# A nanobody against acyl carrier protein, mutation by mutation

The target is acyl carrier protein from Bacteroidota.

Target sequence: MNEERYHQLRDIIQIYLPEDVSVTDISKESHFTNELNINSAHLVDIVLDVEDAFDIMLENEDMEQMQTVGDALDIIETKLAKK

Starting nanobody, numbered sequentially along the chain: QVQLVESGGGLVQPGGSLRLSCAASGFTFSGDEIRAMGWFRQAPGQGLEAVAAIRLRSGLTYYADSVKGRFTISRDNSKNTLYLQMNSLRAEDTAVYYCAAAAPRSRLFGGDPDYWGQGTLVTVSS

This is the structural model for those sequences.
Amino acid sequence: MNEERYHQLRDIIQIYLPEDVSVTDISKESHFTNELNINSAHLVDIVLDVEDAFDIMLENEDMEQMQTVGDALDIIETKLAKK
Amino acid sequence: QVQLVESGGGLVQPGGSLRLSCAASGFTFSGDEIRAMGWFRQAPGQGLEAVAAIRLRSGLTYYADSVKGRFTISRDNSKNTLYLQMNSLRAEDTAVYYCAAAAPRSRLFGGDPDYWGQGTLVTVSS
Repeated sequence: MNEERYHQLRDIIQIYLPEDVSVTDISKESHFTNELNINSAHLVDIVLDVEDAFDIMLENEDMEQMQTVGDALDIIETKLAKK
Repeated sequence: QVQLVESGGGLVQPGGSLRLSCAASGFTFSGDEIRAMGWFRQAPGQGLEAVAAIRLRSGLTYYADSVKGRFTISRDNSKNTLYLQMNSLRAEDTAVYYCAAAAPRSRLFGGDPDYWGQGTLVTVSS
């Protein structure tokens, strides 16, 4: 587990949270659209920020599998390991 | 210096197809000045709606649910041009379509793309 990477990811996600969802409500089990109420169109901006912050490239297949915060963290860790 | 010019709009019947183009100048798609581009639309009396986006480096794409399966975003790096192929058009697709571009650290759909085209009108009507 890499807590630093999780906190970086939380900081990115926090930017897109609606006003009624607190960053403290985020967990690895949190669903981006269903639980955090993040606009599905804003997921593209999250991907852009993640790619820039971690210096990785995400693919369409990754987007299809990225439903929870934990999914995103797993994808990030996998991409970083292959660099 | 960056300019985006849309073309390809027009009148089309329901079920028809159109291909929009967005010719870019002032940067290259293979460079690092713009990280993502996309299409927005605005129907009469409505706000802007995000339609589709592409990350220029990877080709990663996004589509709004309302157009998924019907519209395809693409680009041609040799022509420095972004495209939106619109199939199975419906009356509710009637709108002015805008091309937009976001620099690094700018958001595309989060409200502040850095550059916009002038728009091209698409009317879907019998």

All structures and binding outcomes here are computational predictions, not measurements.

## CDR1 and CDR2 along the target's helices

The mutation Y62L, in CDR2, is predicted to make the nanobody bind better. Tyrosine lies against target S40, A41 and V44 and hydrogen bonds to the A41 backbone, whereas leucine settles on L43 and V44. A compact aliphatic side chain may suit this hydrophobic patch better. Elsewhere, binder A53 gains contact with target V44, while binder R35 loses its salt bridge to target D49. This variant becomes the parent sequence.

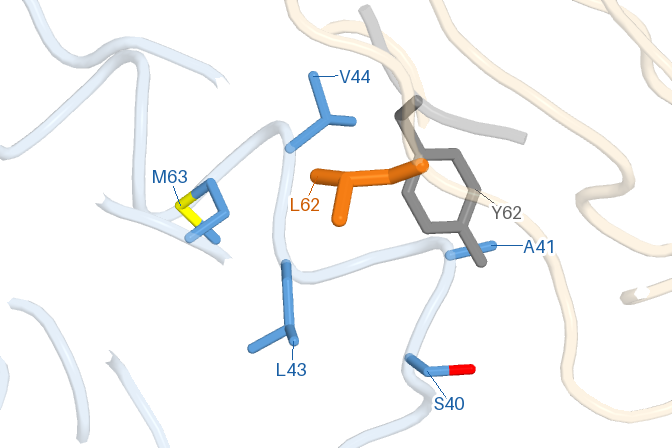
Y62L beside target S40, A41, L43 and V44, with the old side chain gray, the new one orange and target residues blue. Here and below, any dashes link polar atoms that lie close in one sampled model; the discussion ignores those that don't recur across predictions.

With A36I, in CDR1, predicted binding stays about level with the parent sequence. Alanine only grazes target L48 and isoleucine rests against it, but binder L108 and F109 lose contact with target V44 and H42, respectively. The gain and losses may cancel, and A36 stays.

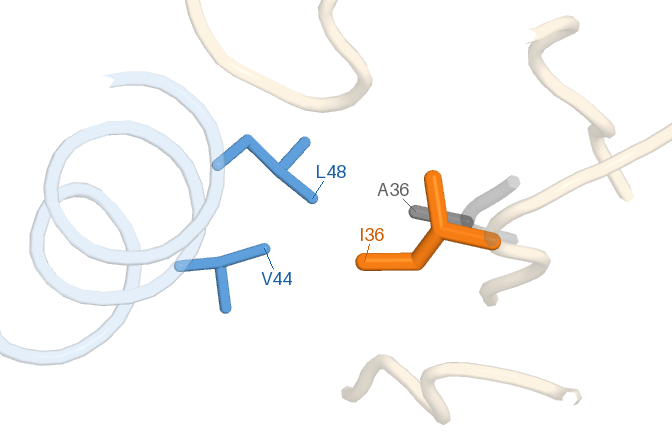
A36I with target V44 and L48.

R35Y seems to hurt modelled binding badly. This CDR1 arginine lies against target L48 and forms a salt bridge with target D52, a pairing that neutral tyrosine cannot make. The variant cannot be placed reliably on the target, so lost charge is only a plausible part of the explanation. R35 stays.

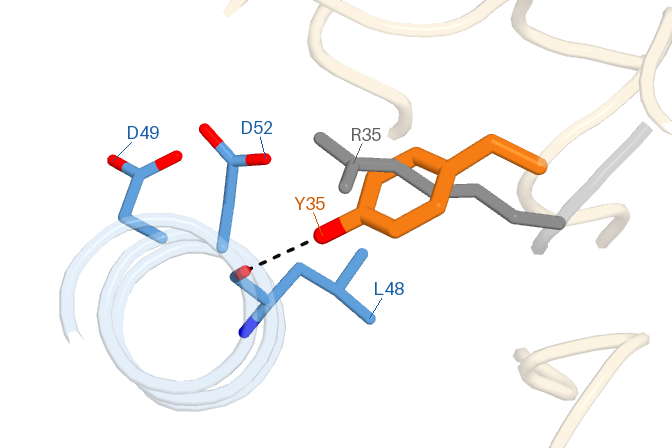
R35Y with target L48, D49 and D52.

By the model's reckoning, the T61N variant binds about as well as the parent sequence. At this CDR2 position, both residues hydrogen bond to target N60 through their backbone, which probably explains why the swap matters little. T61 is kept.

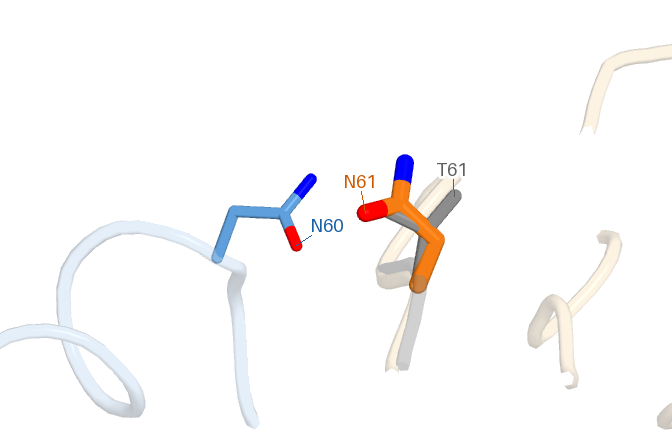
T61N with target N60.

## CDR3 near target D45 and CDR2 near target N60

Per the model, F109L probably impairs recognition severely. The CDR3 phenylalanine covers target A41, H42 and V44 while its backbone hydrogen bonds to target D45. No dependable binding geometry emerges with leucine. The broad ring may help seat the loop in a way that hydrophobicity alone cannot, and F109 is retained.

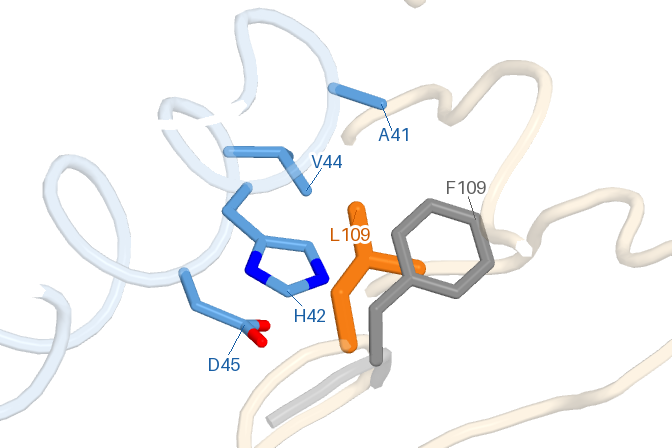
F109L with target A41, H42, V44 and D45.

The G59R variant is expected to bind more weakly than the parent sequence. Its CDR2 backbone still hydrogen bonds to target N60, and the new side chain adds no contact. Binder R55 gains packing against target L48 and E51, while binder L108 loses target V44. These changes do not clearly explain the decline. Glycine stays.

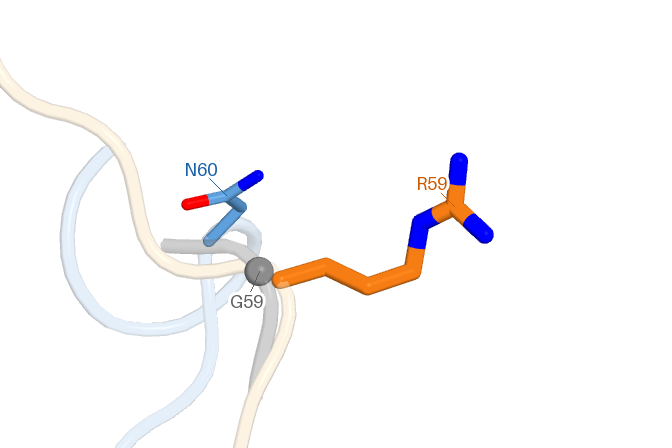
G59R with target N60.

Together, L60Y/G110A make the nanobody bind better in the prediction. In CDR2, leucine touches target V47, L58, E59 and M63, while tyrosine touches N60, M63 and E64. In CDR3, alanine keeps the backbone hydrogen bond to target D45 and adds packing against target Y16. Binder R55 and S58 gain hydrogen bonds as G59 and T61 lose theirs. Either mutation could be responsible, and both enter the parent sequence.

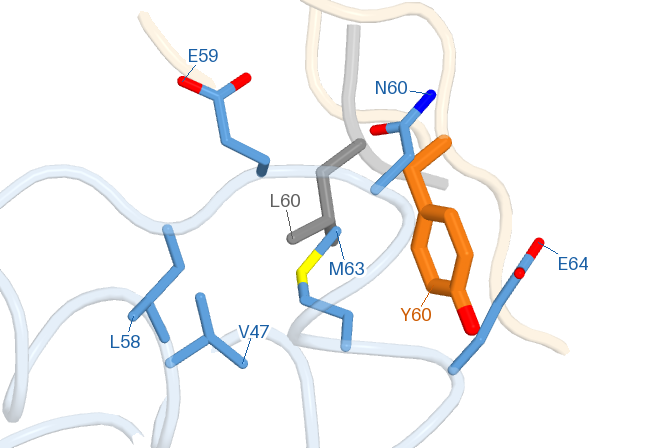
L60Y with target V47, L58, E59, N60, M63 and E64.

With R105N/F109I, predicted binding deteriorates sharply, and the complex has no trustworthy arrangement. In the parent sequence, R105 forms a salt bridge with target D52, and F109 rests on target A41 and V44. CDR3 thus loses a charge and a ring at once, and their costs cannot be separated. Neither mutation is kept.

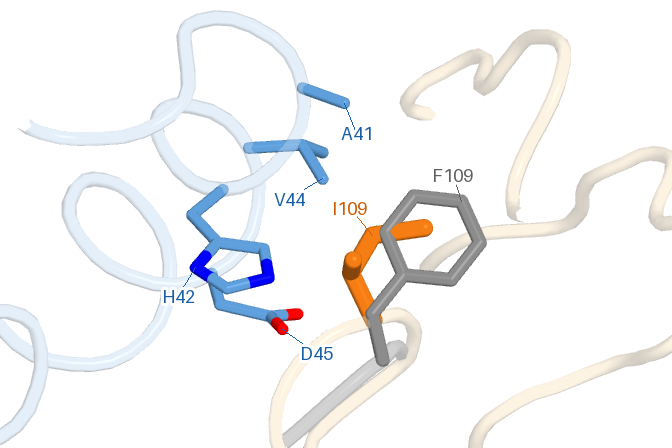
F109I with target A41, H42, V44 and D45.

L108I appears to do great harm to computed binding. Leucine touches target V44 and its backbone hydrogen bonds to target D45, while the variant's placement is uncertain. Isoleucine branches closer to the backbone, which might disturb this stretch of CDR3 even though the two residues are isomers. L108 stays.

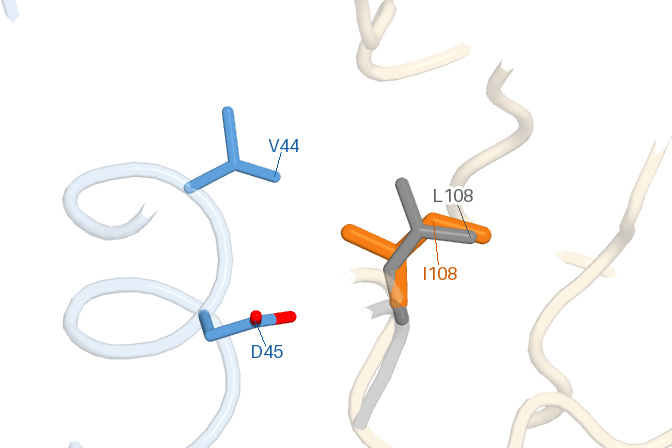
L108I with target V44 and D45.

The model rates the R107E variant a far weaker binder than the parent sequence and finds no convincing way to dock it. Arginine hydrogen bonds to target Y16, lies along D45 and D49, and forms a salt bridge with D49. Glutamate would probably be repelled by those target aspartates. R107 remains.

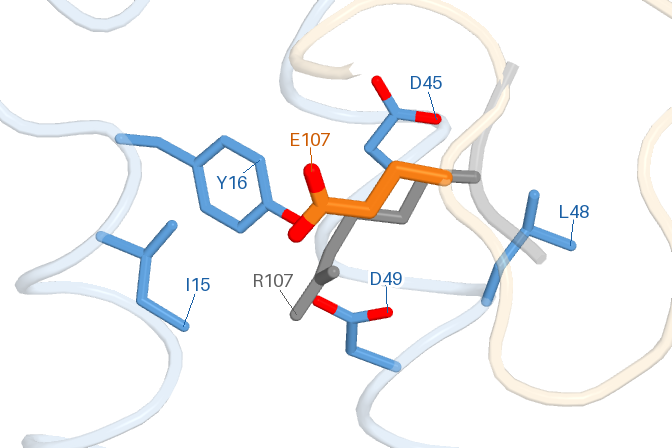
R107E with target Y16, D45 and D49.

## Around target L48, E51 and M63

According to the model, R35W probably impairs recognition. Tryptophan preserves contact with target L48 but gives up the salt bridge to D52. Binder R55 and S58 also lose hydrogen bonds, although Y60 and Y63 gain backbone ones. Taken with R35Y, this suggests that an aromatic surface cannot replace the positive charge here. R35 stays.

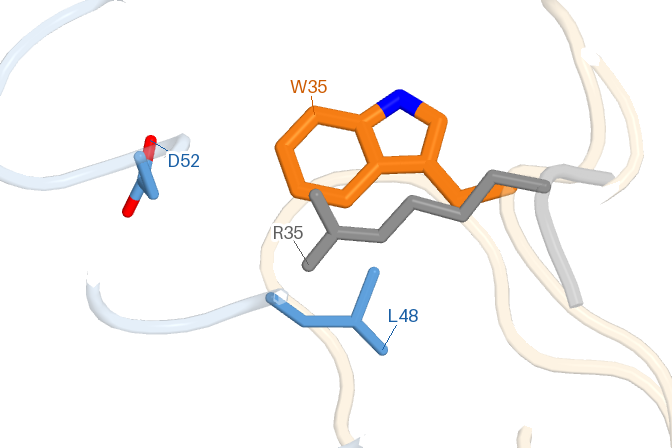
R35W with target L48 and D52.

The R55W/Y60F variant is predicted to show weaker binding than the parent sequence. Arginine pairs with target E51 and hydrogen bonds to the target L58 backbone; tryptophan instead spreads across target V44, V47, L48, E51 and M63. Phenylalanine keeps tyrosine's packing partners. Added bulk at binder position 55 or the missing hydroxyl at 60 could be the cost, and neither mutation is kept.

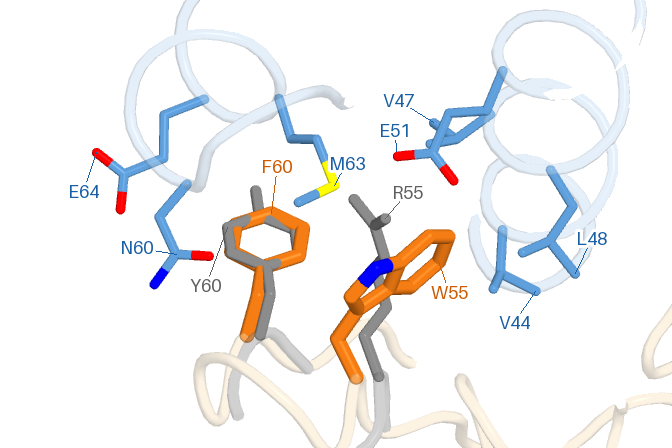
R55W/Y60F with target V44, V47, L48, E51, N60 and M63.

Y60R makes the modelled nanobody bind far worse. Tyrosine rests on target N60, M63 and E64, whereas arginine lies along L58, E59 and M63, pairs with E51 and hydrogen bonds to the L58 backbone. The nanobody shifts, and its R55 loses both that backbone bond and contact with target M63. The new polar contacts may not repay the rearrangement and the lost ring. Y60 stays.

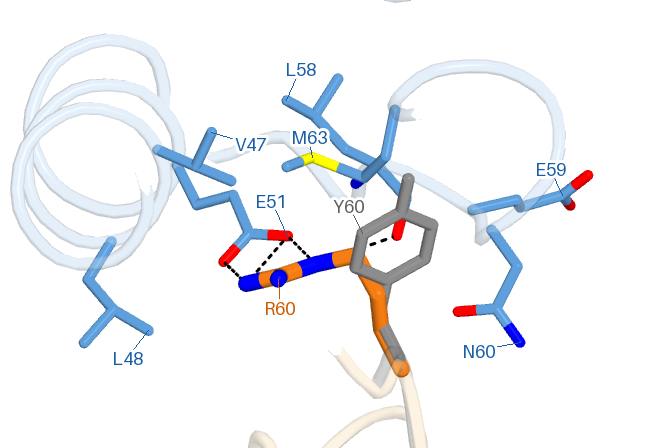
Y60R with target E51, L58, E59 and M63, the old binder laid onto the new pose.

With Y60N, predicted binding declines relative to the parent sequence. The binder's new asparagine hydrogen bonds to the target L58 backbone and touches target E59 and N60, but lacks tyrosine's contacts with M63 and E64. The nanobody again moves. Both polar replacements suggest that a broad packing surface is useful here, and tyrosine is retained.

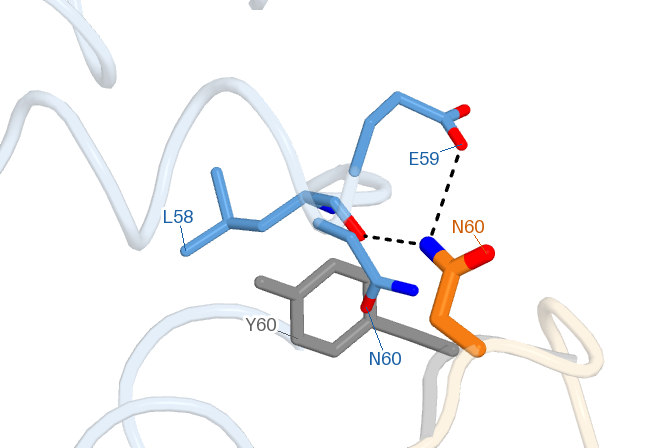
Y60N with target L58, E59 and N60, the old binder laid onto the new pose.

R55A seems to help predicted binding. Alanine only brushes target L48 and E51, giving up arginine's salt bridge to E51, hydrogen bond to L58 and contact with M63. The nanobody resettles: its R35 gains a salt bridge to target D49 and a hydrogen bond to the L48 backbone, and its A36 meets target L48. A small side chain may let CDR1 sit more closely, outweighing the lost contacts. R55A joins the parent sequence.

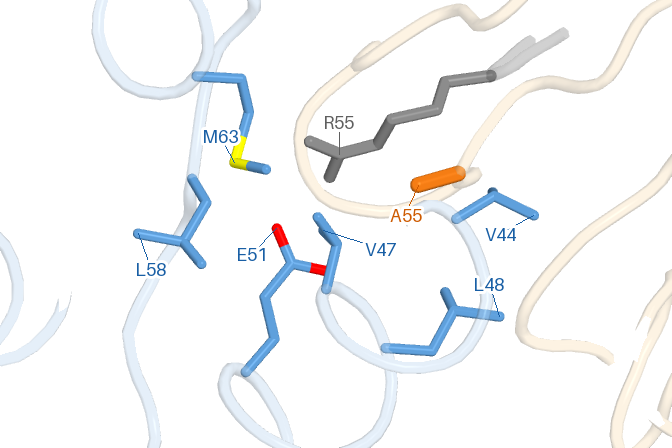
R55A with target L48, E51, L58 and M63.

## The rim near target D55 and the base of CDR3

By the model's estimate, the A36V/R57L variant is a weaker binder than the parent sequence. Valine touches target L48 as alanine does, while leucine trades a salt bridge with target D55 for packing against target M57. Binder Y60 gains contacts, but binder R35 loses its bonds to target D49 and the L48 backbone. Lost charge pairing is a plausible cause, though neither mutation is isolated. Both are dropped.

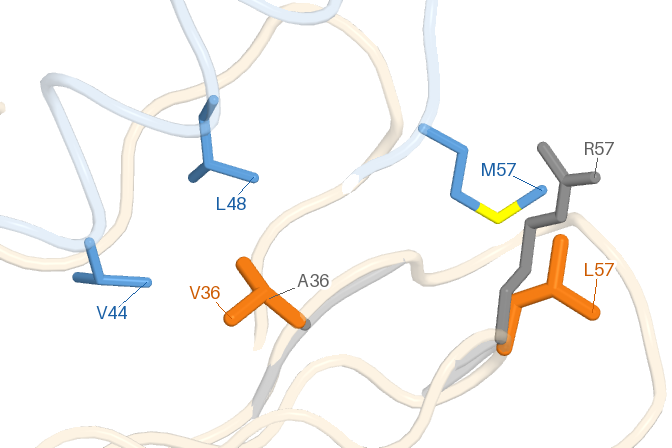
A36V/R57L with target V44, L48 and M57, the old binder laid onto the new pose.

Per the model, A102V probably enhances recognition. Neither residue at this CDR3 position makes a steady contact with the target, so contacts do not explain the gain. Valine might support the loop from within. The mutation is carried forward.

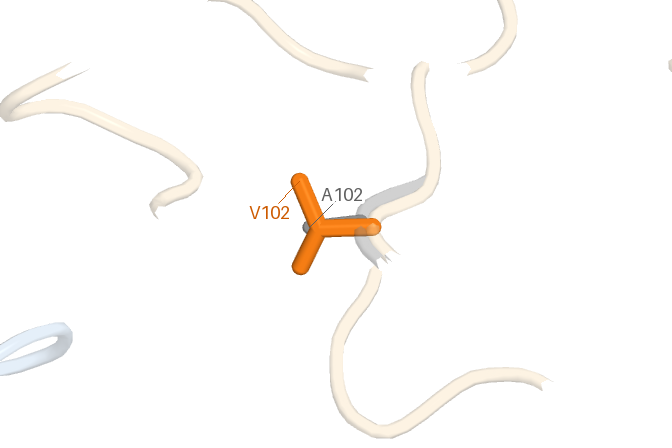
A102V, with no target residue close enough to draw.

## The interface as a whole

The best design carries R55A/L60Y/Y62L/A102V/G110A. It is predicted to bind far better than the starting nanobody, with a confidently modelled interface.

Final sequence: QVQLVESGGGLVQPGGSLRLSCAASGFTFSGDEIRAMGWFRQAPGQGLEAVAAIALRSGYTLYADSVKGRFTISRDNSKNTLYLQMNSLRAEDTAVYYCAAVAPRSRLFAGDPDYWGQGTLVTVSS

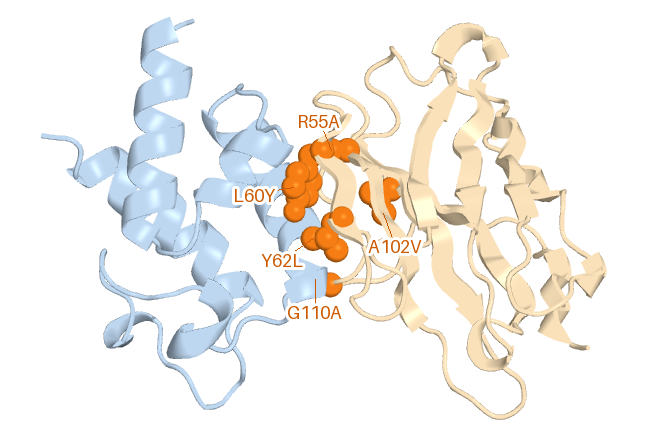
The final complex, with the target pale blue, the binder pale orange and side chains that differ from the start as orange spheres.

The predictions favor a binder that covers the target's hydrophobic patch around V44 and L48 and meets the neighboring acids with positive charge. Binder R35 pairs with target D49 and D52, R107 with D49, and R57 with D55. In CDR3, they favor leucine at 108 and phenylalanine at 109, with the backbone of 108 to 110 hydrogen bonding to target D45 and a small alanine at 110 against target Y16.

In CDR2, the preferred side chains are a compact leucine at 62, a broad tyrosine at 60 and a small alanine at 55. Valine at binder position 102 is favored without steady target contact. The predictions argue against aromatics at 35, an acid at 107, arginine at 59, arginine or asparagine at 60, and even the conservative swaps tried at 108 and 109.